# Mutating a nanobody against Streptococcus mutans glucosyltransferase-SI

The target, a segment of glucosyltransferase-SI: PNSGNEVRNRFVRNSKGDWFLFDHNGIAVTGARVVNGQRLYFKSNGVQAKGELITERKGRIKYYDPNSGNEVR

The starting nanobody: QVQLQESGGGLVQAGGSLRLSCAASGSTLRVIYSGWYRQAPGKQRELLASILSNGGTDYADSVKDRFTISRDNAKNTVYLQINSLKPEDTAVYYCNSLLMDSSGDVPNYWGQGTQVTVSS

Here is the predicted structure of the unmutated complex.
């Protein structure tokens, strides 16, 4: 693998249409993550939040766009 | 070549239980995500339960008090325990697994399915 490790993470979709992000070791990303400049969120079950309000650490509530999954700021 | 083989289906009376198995063979690749789905005639395939490599699980609301997904990493096998079965659980049950290959790709594999038939 090369040294640009964020580009080696893999977006994967299950048959239901949920999106996941897996690192090189096959571990699902959870929590808030910046990917290619986009602020995304992955729930504790690994599923990317889309069209959802998420209560993050410190109690902050954020909304993630139903199409792109980007944090709406 | 990776193959997924389901087993454990069959005919069971309402209220009974079955344990479905999904064994991955033909690869040393790590199974990073597995899901159990079912499809009844004329209906869309639905996700019932999923399990991540770290042990994290998720369940459809319709089954979460009756079904349990688990995994045995040493045997590269995922299980679905299905309890308190009802006639409406009659379906073909499929396992789906994502494996990470040496190039970092995540190919998607399906088993051929195992029939569960619940009689009243």
């Amino acid at each position: 693998p090369n040294s640009g490790n964020e580009v080696r993470n893999r977006f994967v979709r299950n048959s239901k249409g949920d999106w996941f992000l897996f690192d090189h070791n096959g571990i699902a990303v959870t929590g808030a993550r910046v990917v290619n400049g986009q602020r995304l969120y992955f729930k504790s079950n690994g599923v990317q939040a889309k069209g959802e309000l998420i209560t993050e650490r410190k109690g902050r509530i954020k909304y993630y766009d139903p199409n792109s999954g980007n944090e709406v700021r | 070549q990776v193959q997924l083989q389901e087993s454990g289906g069959g005919l069971v009376q309402a209220g009974g239980s079955l344990r479905l198995s999904c064994a991955a063979s033909g690869s040393t690749l790590r199974v990073i995500y597995s899901g159990w789905y079912r499809q009844a005639p004329g209906k869309q395939r639905e996700l019932l339960a999923s399990i991540l490599s770290n042990g994290g699980t998720d369940y459809a609301d319709s089954v979460k008090d009756r079904f349990t997904i688990s995994r045995d990493n040493a045997k590269n096998t995922v299980y679905l325990q299905i309890n308190s079965l009802k006639p409406e659980d009659t379906a073909v049950y499929y396992c789906n697994s994502l494996l990470m290959d040496s190039s970092g790709d995540v190919p998607n594999y399906w088993g051929q399915g195992t029939q569960v038939t619940v009689s009243s």

Numbering is sequential along each chain, with no antibody scheme, and residues are the nanobody's unless assigned to the target. All structures and binding effects described here were computed, and none was measured.

The site centered on the target's Val12, Phe20 and Phe22, a hydrophobic strand surface covered by Ile32 and Tyr33 of CDR1, Leu52 of CDR2, and Leu98 and Val106 of CDR3. Around it, the target's Arg10, Asn14, Ser15, Asn25, Gly26 and Asn45 formed hydrogen bonds with the nanobody.

Each mutant was built on and compared with the parent sequence, meaning the best design at that point.

## L52I/S53E

L52I/S53E was expected to be a weaker binder. Leu52 had rested on the target's Phe20, Phe22 and Ala28, while Ser53 hydrogen-bonded to its Gly26 backbone. The mutant could not be placed reliably, so its contacts were unknown.

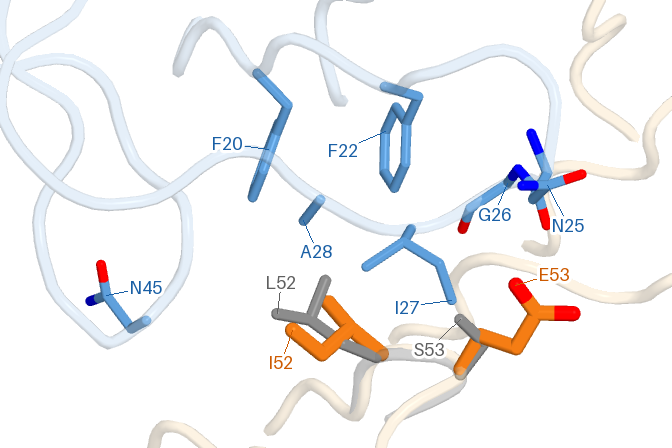
L52I/S53E laid onto the parent's pose near target Phe20, Phe22 and Gly26, with old side chains gray, new ones orange and target residues blue. Throughout, dashed lines are the polar contacts of just the one model drawn; the description keeps to bonds found in a majority of the models.

## D58N/D105N

With D58N/D105N, predicted binding was about the same, and the parent stayed. Asn58 kept the hydrogen bond to target Asn45, Asn105 still only grazed target Arg10, and Ser53 and Asn54 gained bonds to the target's Ala28 backbone. Neither charge seemed essential in this setting.

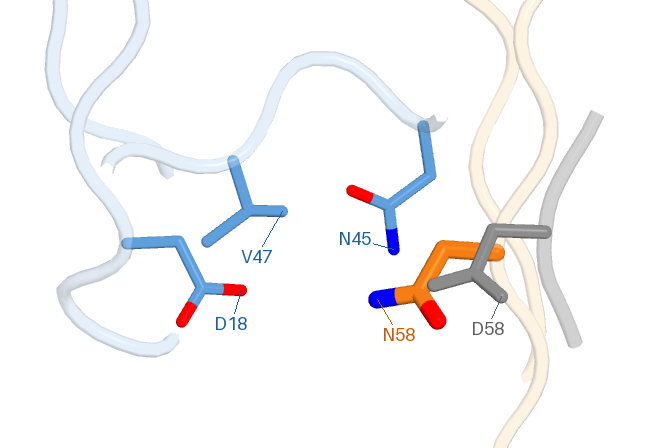
D58N beside target Asn45.

## L52D/S53T/D105P

A weaker binder was expected from L52D/S53T/D105P, and no dependable complex emerged. Putting a charge where Leu52 had met the target's phenylalanines was plausibly costly, though the other mutations may have contributed.

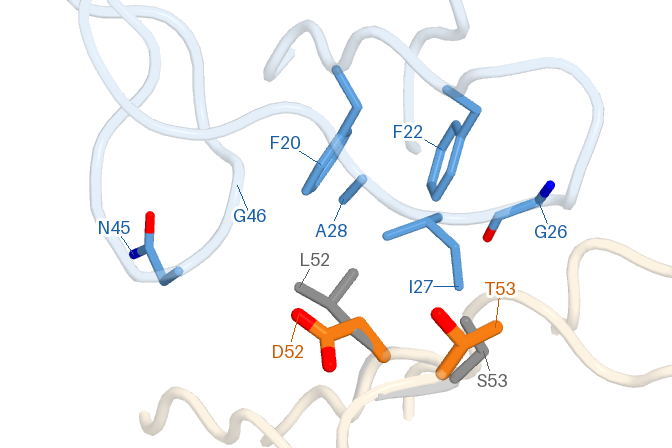
L52D and S53T laid onto the parent's pose near target Phe20, Phe22 and Gly26.

## Y33M/S53G

Y33M/S53G was predicted to bind more weakly, and its placement was uncertain. Methionine lacks the hydroxyl and ring that suited Tyr33 to target Asn14 and Phe20, and glycine removed the serine side chain beside target Gly26.

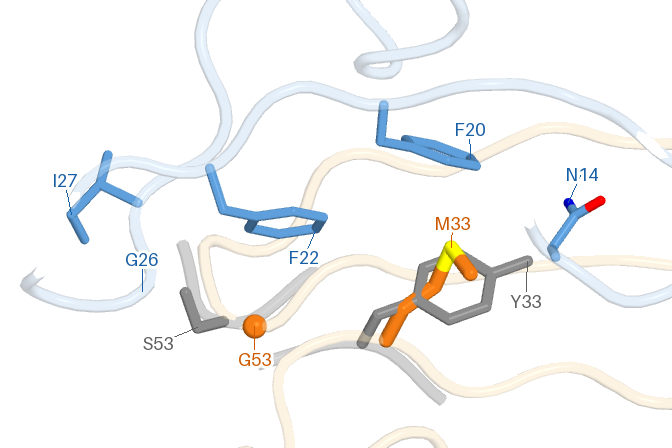
Y33M/S53G near target Asn14, Phe20 and Gly26.

## R30M/I32L/Y33D

R30M/I32L/Y33D was expected to be a weaker binder, with no trustworthy pose. It altered three CDR1 contacts together: Arg30 with the target's Asn25 backbone, Ile32 with its Phe22 and Gly26, and Tyr33 with its Asn14 and Phe20.

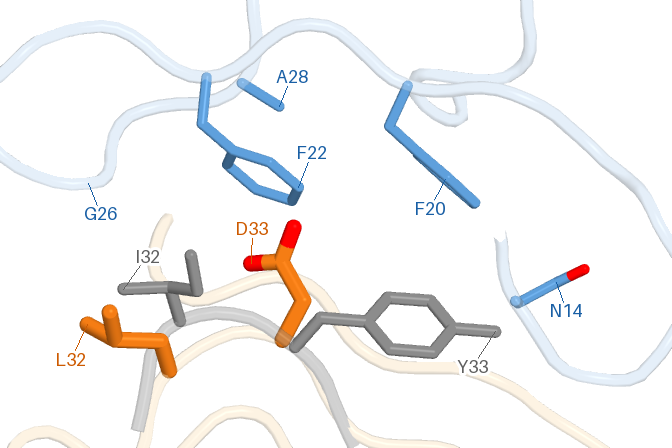
Y33D and I32L laid onto the parent's pose near target Asn14, Phe20 and Phe22.

## I32N/D58E/M100L

For I32N/D58E/M100L, the prediction was a weaker binder of uncertain orientation. Asparagine made the partner of target Phe22 polar, while the other mutations reshaped side chains that had met target Asn45 and Gly26. Any of these could have hurt.

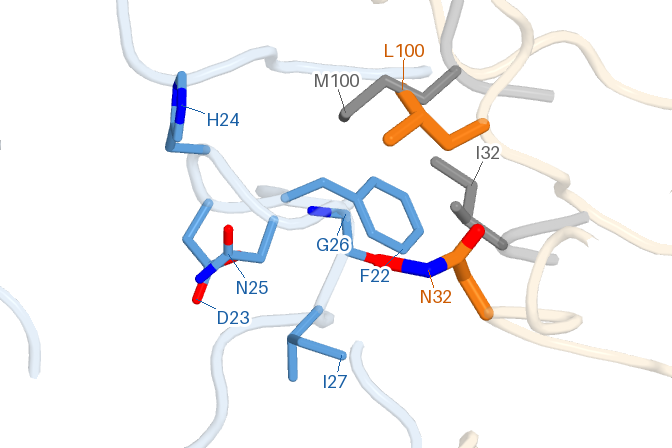
I32N and M100L near target Phe22 and Gly26.

## I32Q

I32Q alone was expected to weaken binding, and gave no reliable placement. Both amides tried here had now fared poorly, suggesting that target Phe22 favors a nonpolar neighbor.

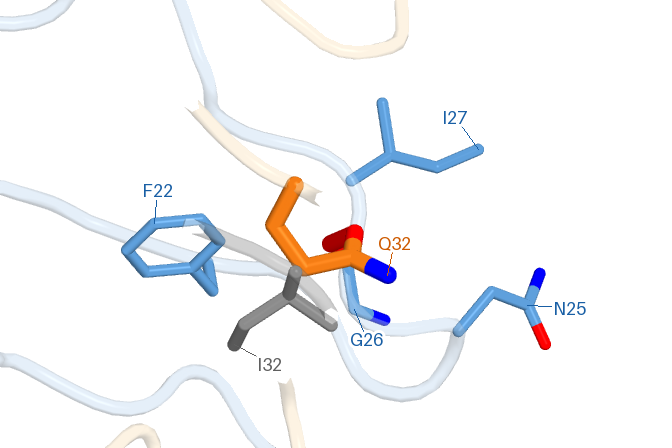
I32Q beside target Phe22 and Gly26.

## L52F

L52F yielded a weaker predicted binder without a convincing pose. Phenylalanine is hydrophobic too, so the likely problem was fitting its ring into leucine's space against target Phe20, Phe22 and Ala28.

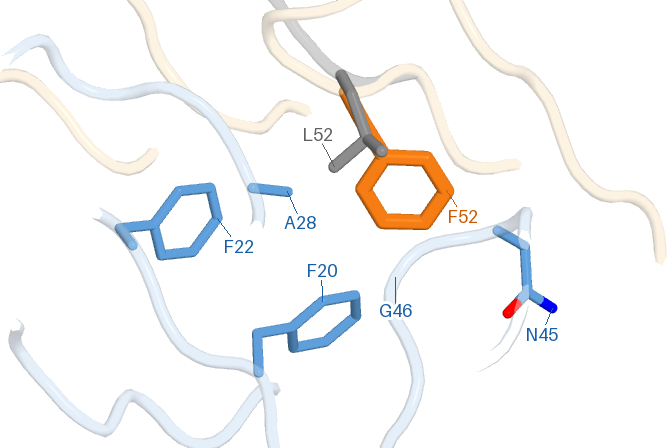
L52F laid onto the parent's pose near target Phe20, Phe22 and Ala28.

## G56N/N108D

G56N/N108D was expected to be a stronger binder and became the parent sequence. Neither position had made a steady contact before. Asp108 now lay against target Asn14 and Ser15, hydrogen-bonding to that serine's backbone and side chain, although Tyr37 lost its packing there. Asn56 only brushed target Thr30 and Ser44.

A carboxylate can accept bonds from both an amide NH and a hydroxyl, which would suit this loop, but the two mutations were not tested separately.

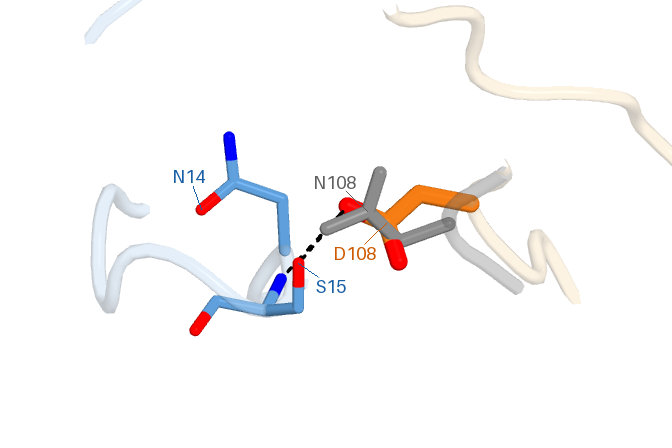
N108D beside target Asn14 and Ser15, with the old binder laid onto the new pose.

## L52Y/L98V/V106A

Predicted binding fell with L52Y/L98V/V106A, which had no clear pose. In the new parent, Leu52 met the target's Ala28, Asn45 and Gly46, Leu98 its two site phenylalanines, and Val106 its Val12. Enlarging one side chain while trimming two probably spoiled that fit.

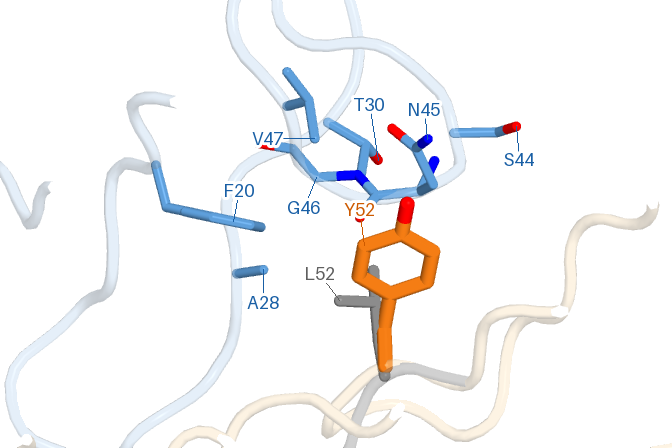
L52Y laid onto the parent's pose near target Ala28, Asn45 and Gly46.

## V31I/S103G/P107Y

A stronger binder was expected from V31I/S103G/P107Y, and all three mutations were carried forward. Positions 31 and 107 made no steady contact before or after, and Gly103 kept serine's backbone bond to target Arg10, so their contacts did not explain the gain. Elsewhere, Tyr37 reached target Lys16 and Ser53 bonded to the target's Ala28 backbone.

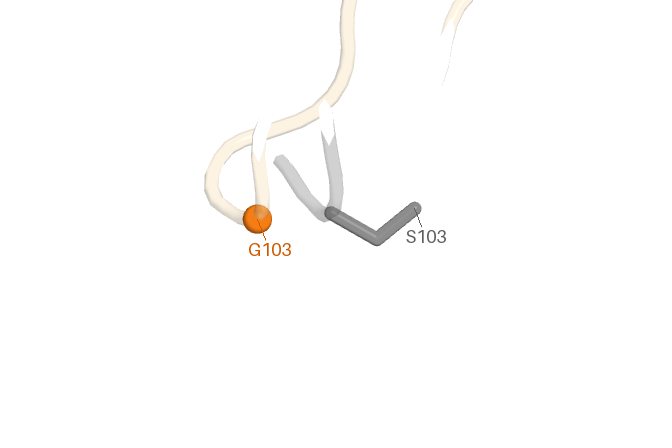
S103G, with no target residue close enough to be drawn.

## S53K

S53K was expected to be a much stronger binder and became the parent sequence. Ser53 had touched target Ile27 and bonded to the target backbone at Gly26 and Ala28. Lys53 instead bonded to the target's Asn25 backbone and lay along its Gly26 and Ile27. Lysine's long hydrocarbon stem probably let it cover the loop while its amine reached a carbonyl.

Leu47 and Trp110 also gained contacts with target Lys16 and Ser15, respectively. Arg30 lost its bond to target Asn25, and Leu52 left target Phe20.

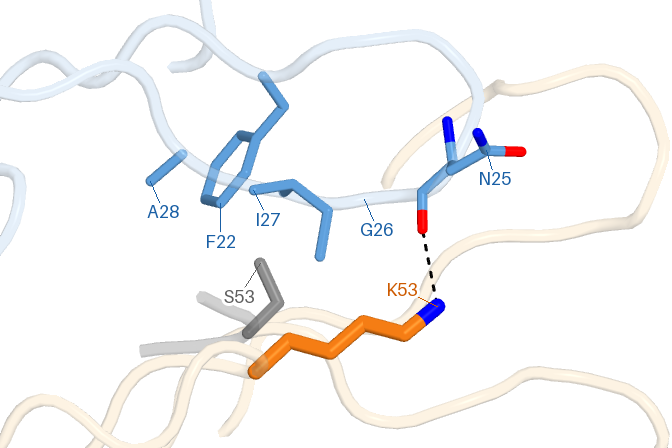
S53K beside target Asn25, Gly26 and Ile27.

## D105N/D108N

D105N/D108N was predicted to be a far weaker binder. Asp105 had by now formed a salt bridge with target Arg10, which Asn105 merely grazed. Asn108 kept the bond to the target's Ser15 side chain but lost the one to its backbone. D105N had seemed harmless earlier, when there was no salt bridge to lose, so either mutation could have mattered here.

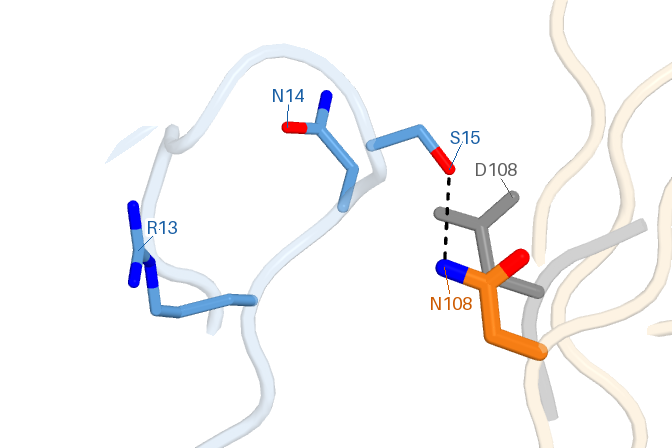
D108N near target Asn14 and Ser15.

## Y33D/S50G/L98I

Expected binding dropped sharply with Y33D/S50G/L98I, and no reliable complex emerged. Tyr33 had covered target Phe20, and Leu98 had spanned target Val12, Asn14, Phe20 and Phe22, whereas Ser50 hardly reached target Asn45. Disruption of the hydrophobic center was the likeliest explanation.

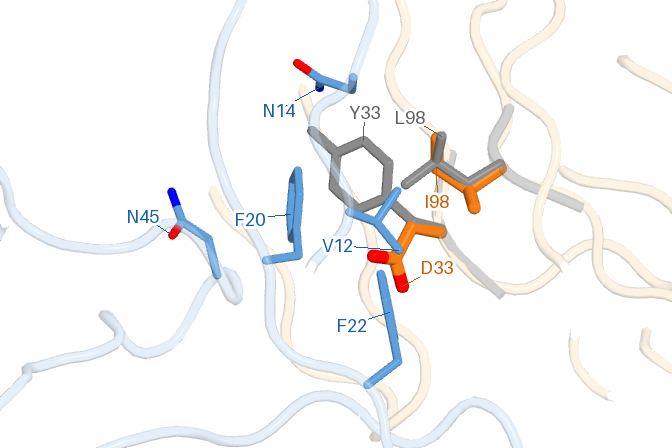
L98I and Y33D laid onto the parent's pose near target Val12, Phe20 and Phe22.

## N56G/G103S/D108N

N56G/G103S/D108N, which restored three starting residues, was expected to be a much weaker binder. Gly56 lost a bond that Asn56 had made to the target's Ser44 backbone, and Asn108 again lost the target's Ser15 backbone. Ser103 still bonded to target Arg10, pointing tentatively to the other two mutations.

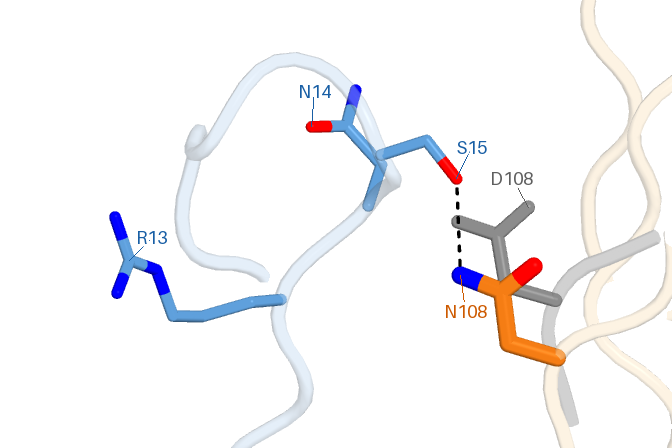
D108N beside target Arg13, Asn14 and Ser15.

## D58H/G104E

The prediction for D58H/G104E was a weaker binder. Where Asp58 had engaged target Asn45, His58 bonded to target Ser44 and Asn45. Glu104 kept the backbone bond to target Arg10 and added contact with target His24. However, Gly103, Leu47 and Trp110 lost contacts with target Arg10, Lys16 and Ser15, respectively, which may have outweighed the local gains.

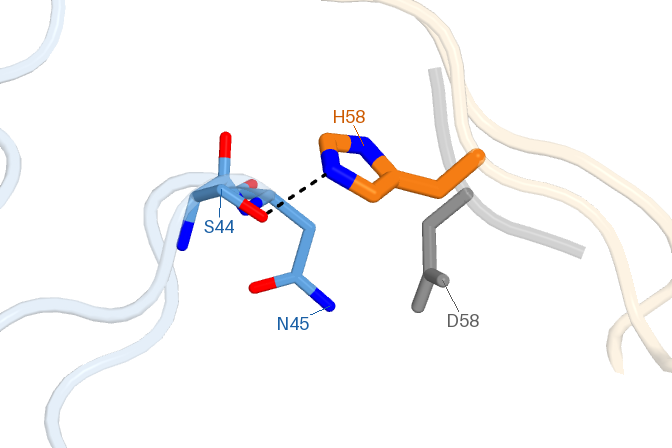
D58H beside target Ser44 and Asn45.

## K53I/N54D/D108E

K53I/N54D/D108E was expected to bind far more weakly. Ile53 still touched target Ile27 but lacked lysine's contacts with target Asn25 and Gly26. Asp54 made only a glancing new contact with target Ile27, and Asp58 lost its bond to target Asn45. Glu108 preserved the bonds to target Ser15, so losing the lysine was a plausible, though unisolated, cause.

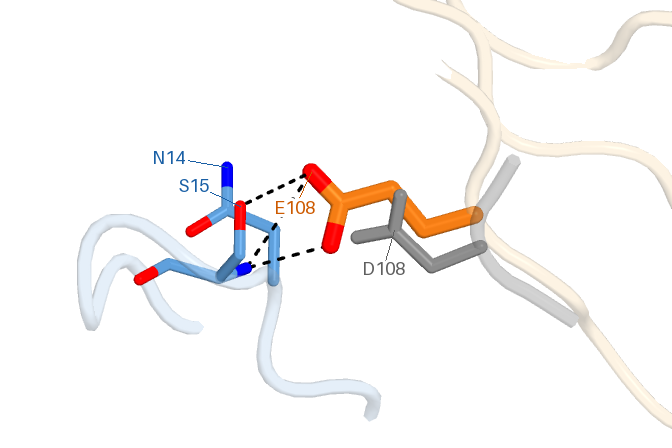
D108E beside target Asn14 and Ser15.

## The final design and what this target wants

The best design overall: QVQLQESGGGLVQAGGSLRLSCAASGSTLRIIYSGWYRQAPGKQRELLASILKNGNTDYADSVKDRFTISRDNAKNTVYLQINSLKPEDTAVYYCNSLLMDSGGDVYDYWGQGTQVTVSS

It carried V31I/S53K/G56N/S103G/P107Y/N108D, had a confidently modelled interface, and was expected to be a much stronger binder than the starting nanobody.

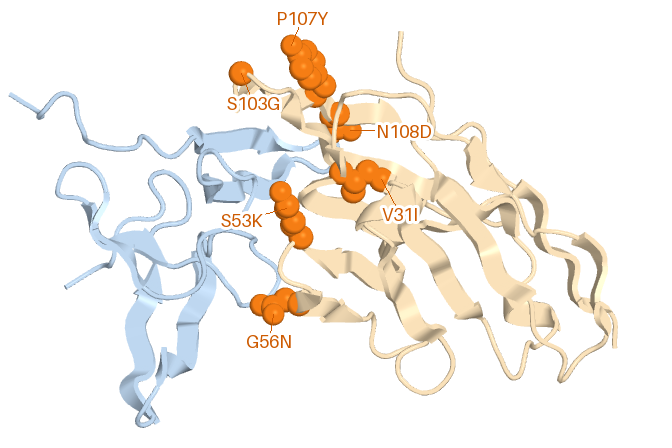
The final complex, with the target pale blue, the binder pale orange and side chains that differ from the start as orange spheres.

The predictions favored a closely fitted hydrophobic center: Ile32, Tyr33, Leu98 and Val106 over the target's Val12, Phe20 and Phe22, with Leu52 against its Ala28. Every mutant that altered these positions fared worse, although only I32Q and L52F were tested alone.

Around that center, they favored side chains able to hydrogen-bond to the backbone of the target's loops. Lys53, reaching target Asn25, had the clearest support. Asp108 at target Ser15 and Asn56 at target Ser44 were supported only in combinations, as was the salt bridge from Asp105 to target Arg10. The backbones of Gly103 and Gly104 also held that arginine, and position 58 accepted aspartate or, in the starting design, asparagine opposite target Asn45.

The predictions argued against a polar residue at 32, losing the tyrosine at 33, an aromatic ring at 52, and neutralizing both 105 and 108 once they were engaged. They also gave no reward for extra local hydrogen bonds that came with lost contacts elsewhere.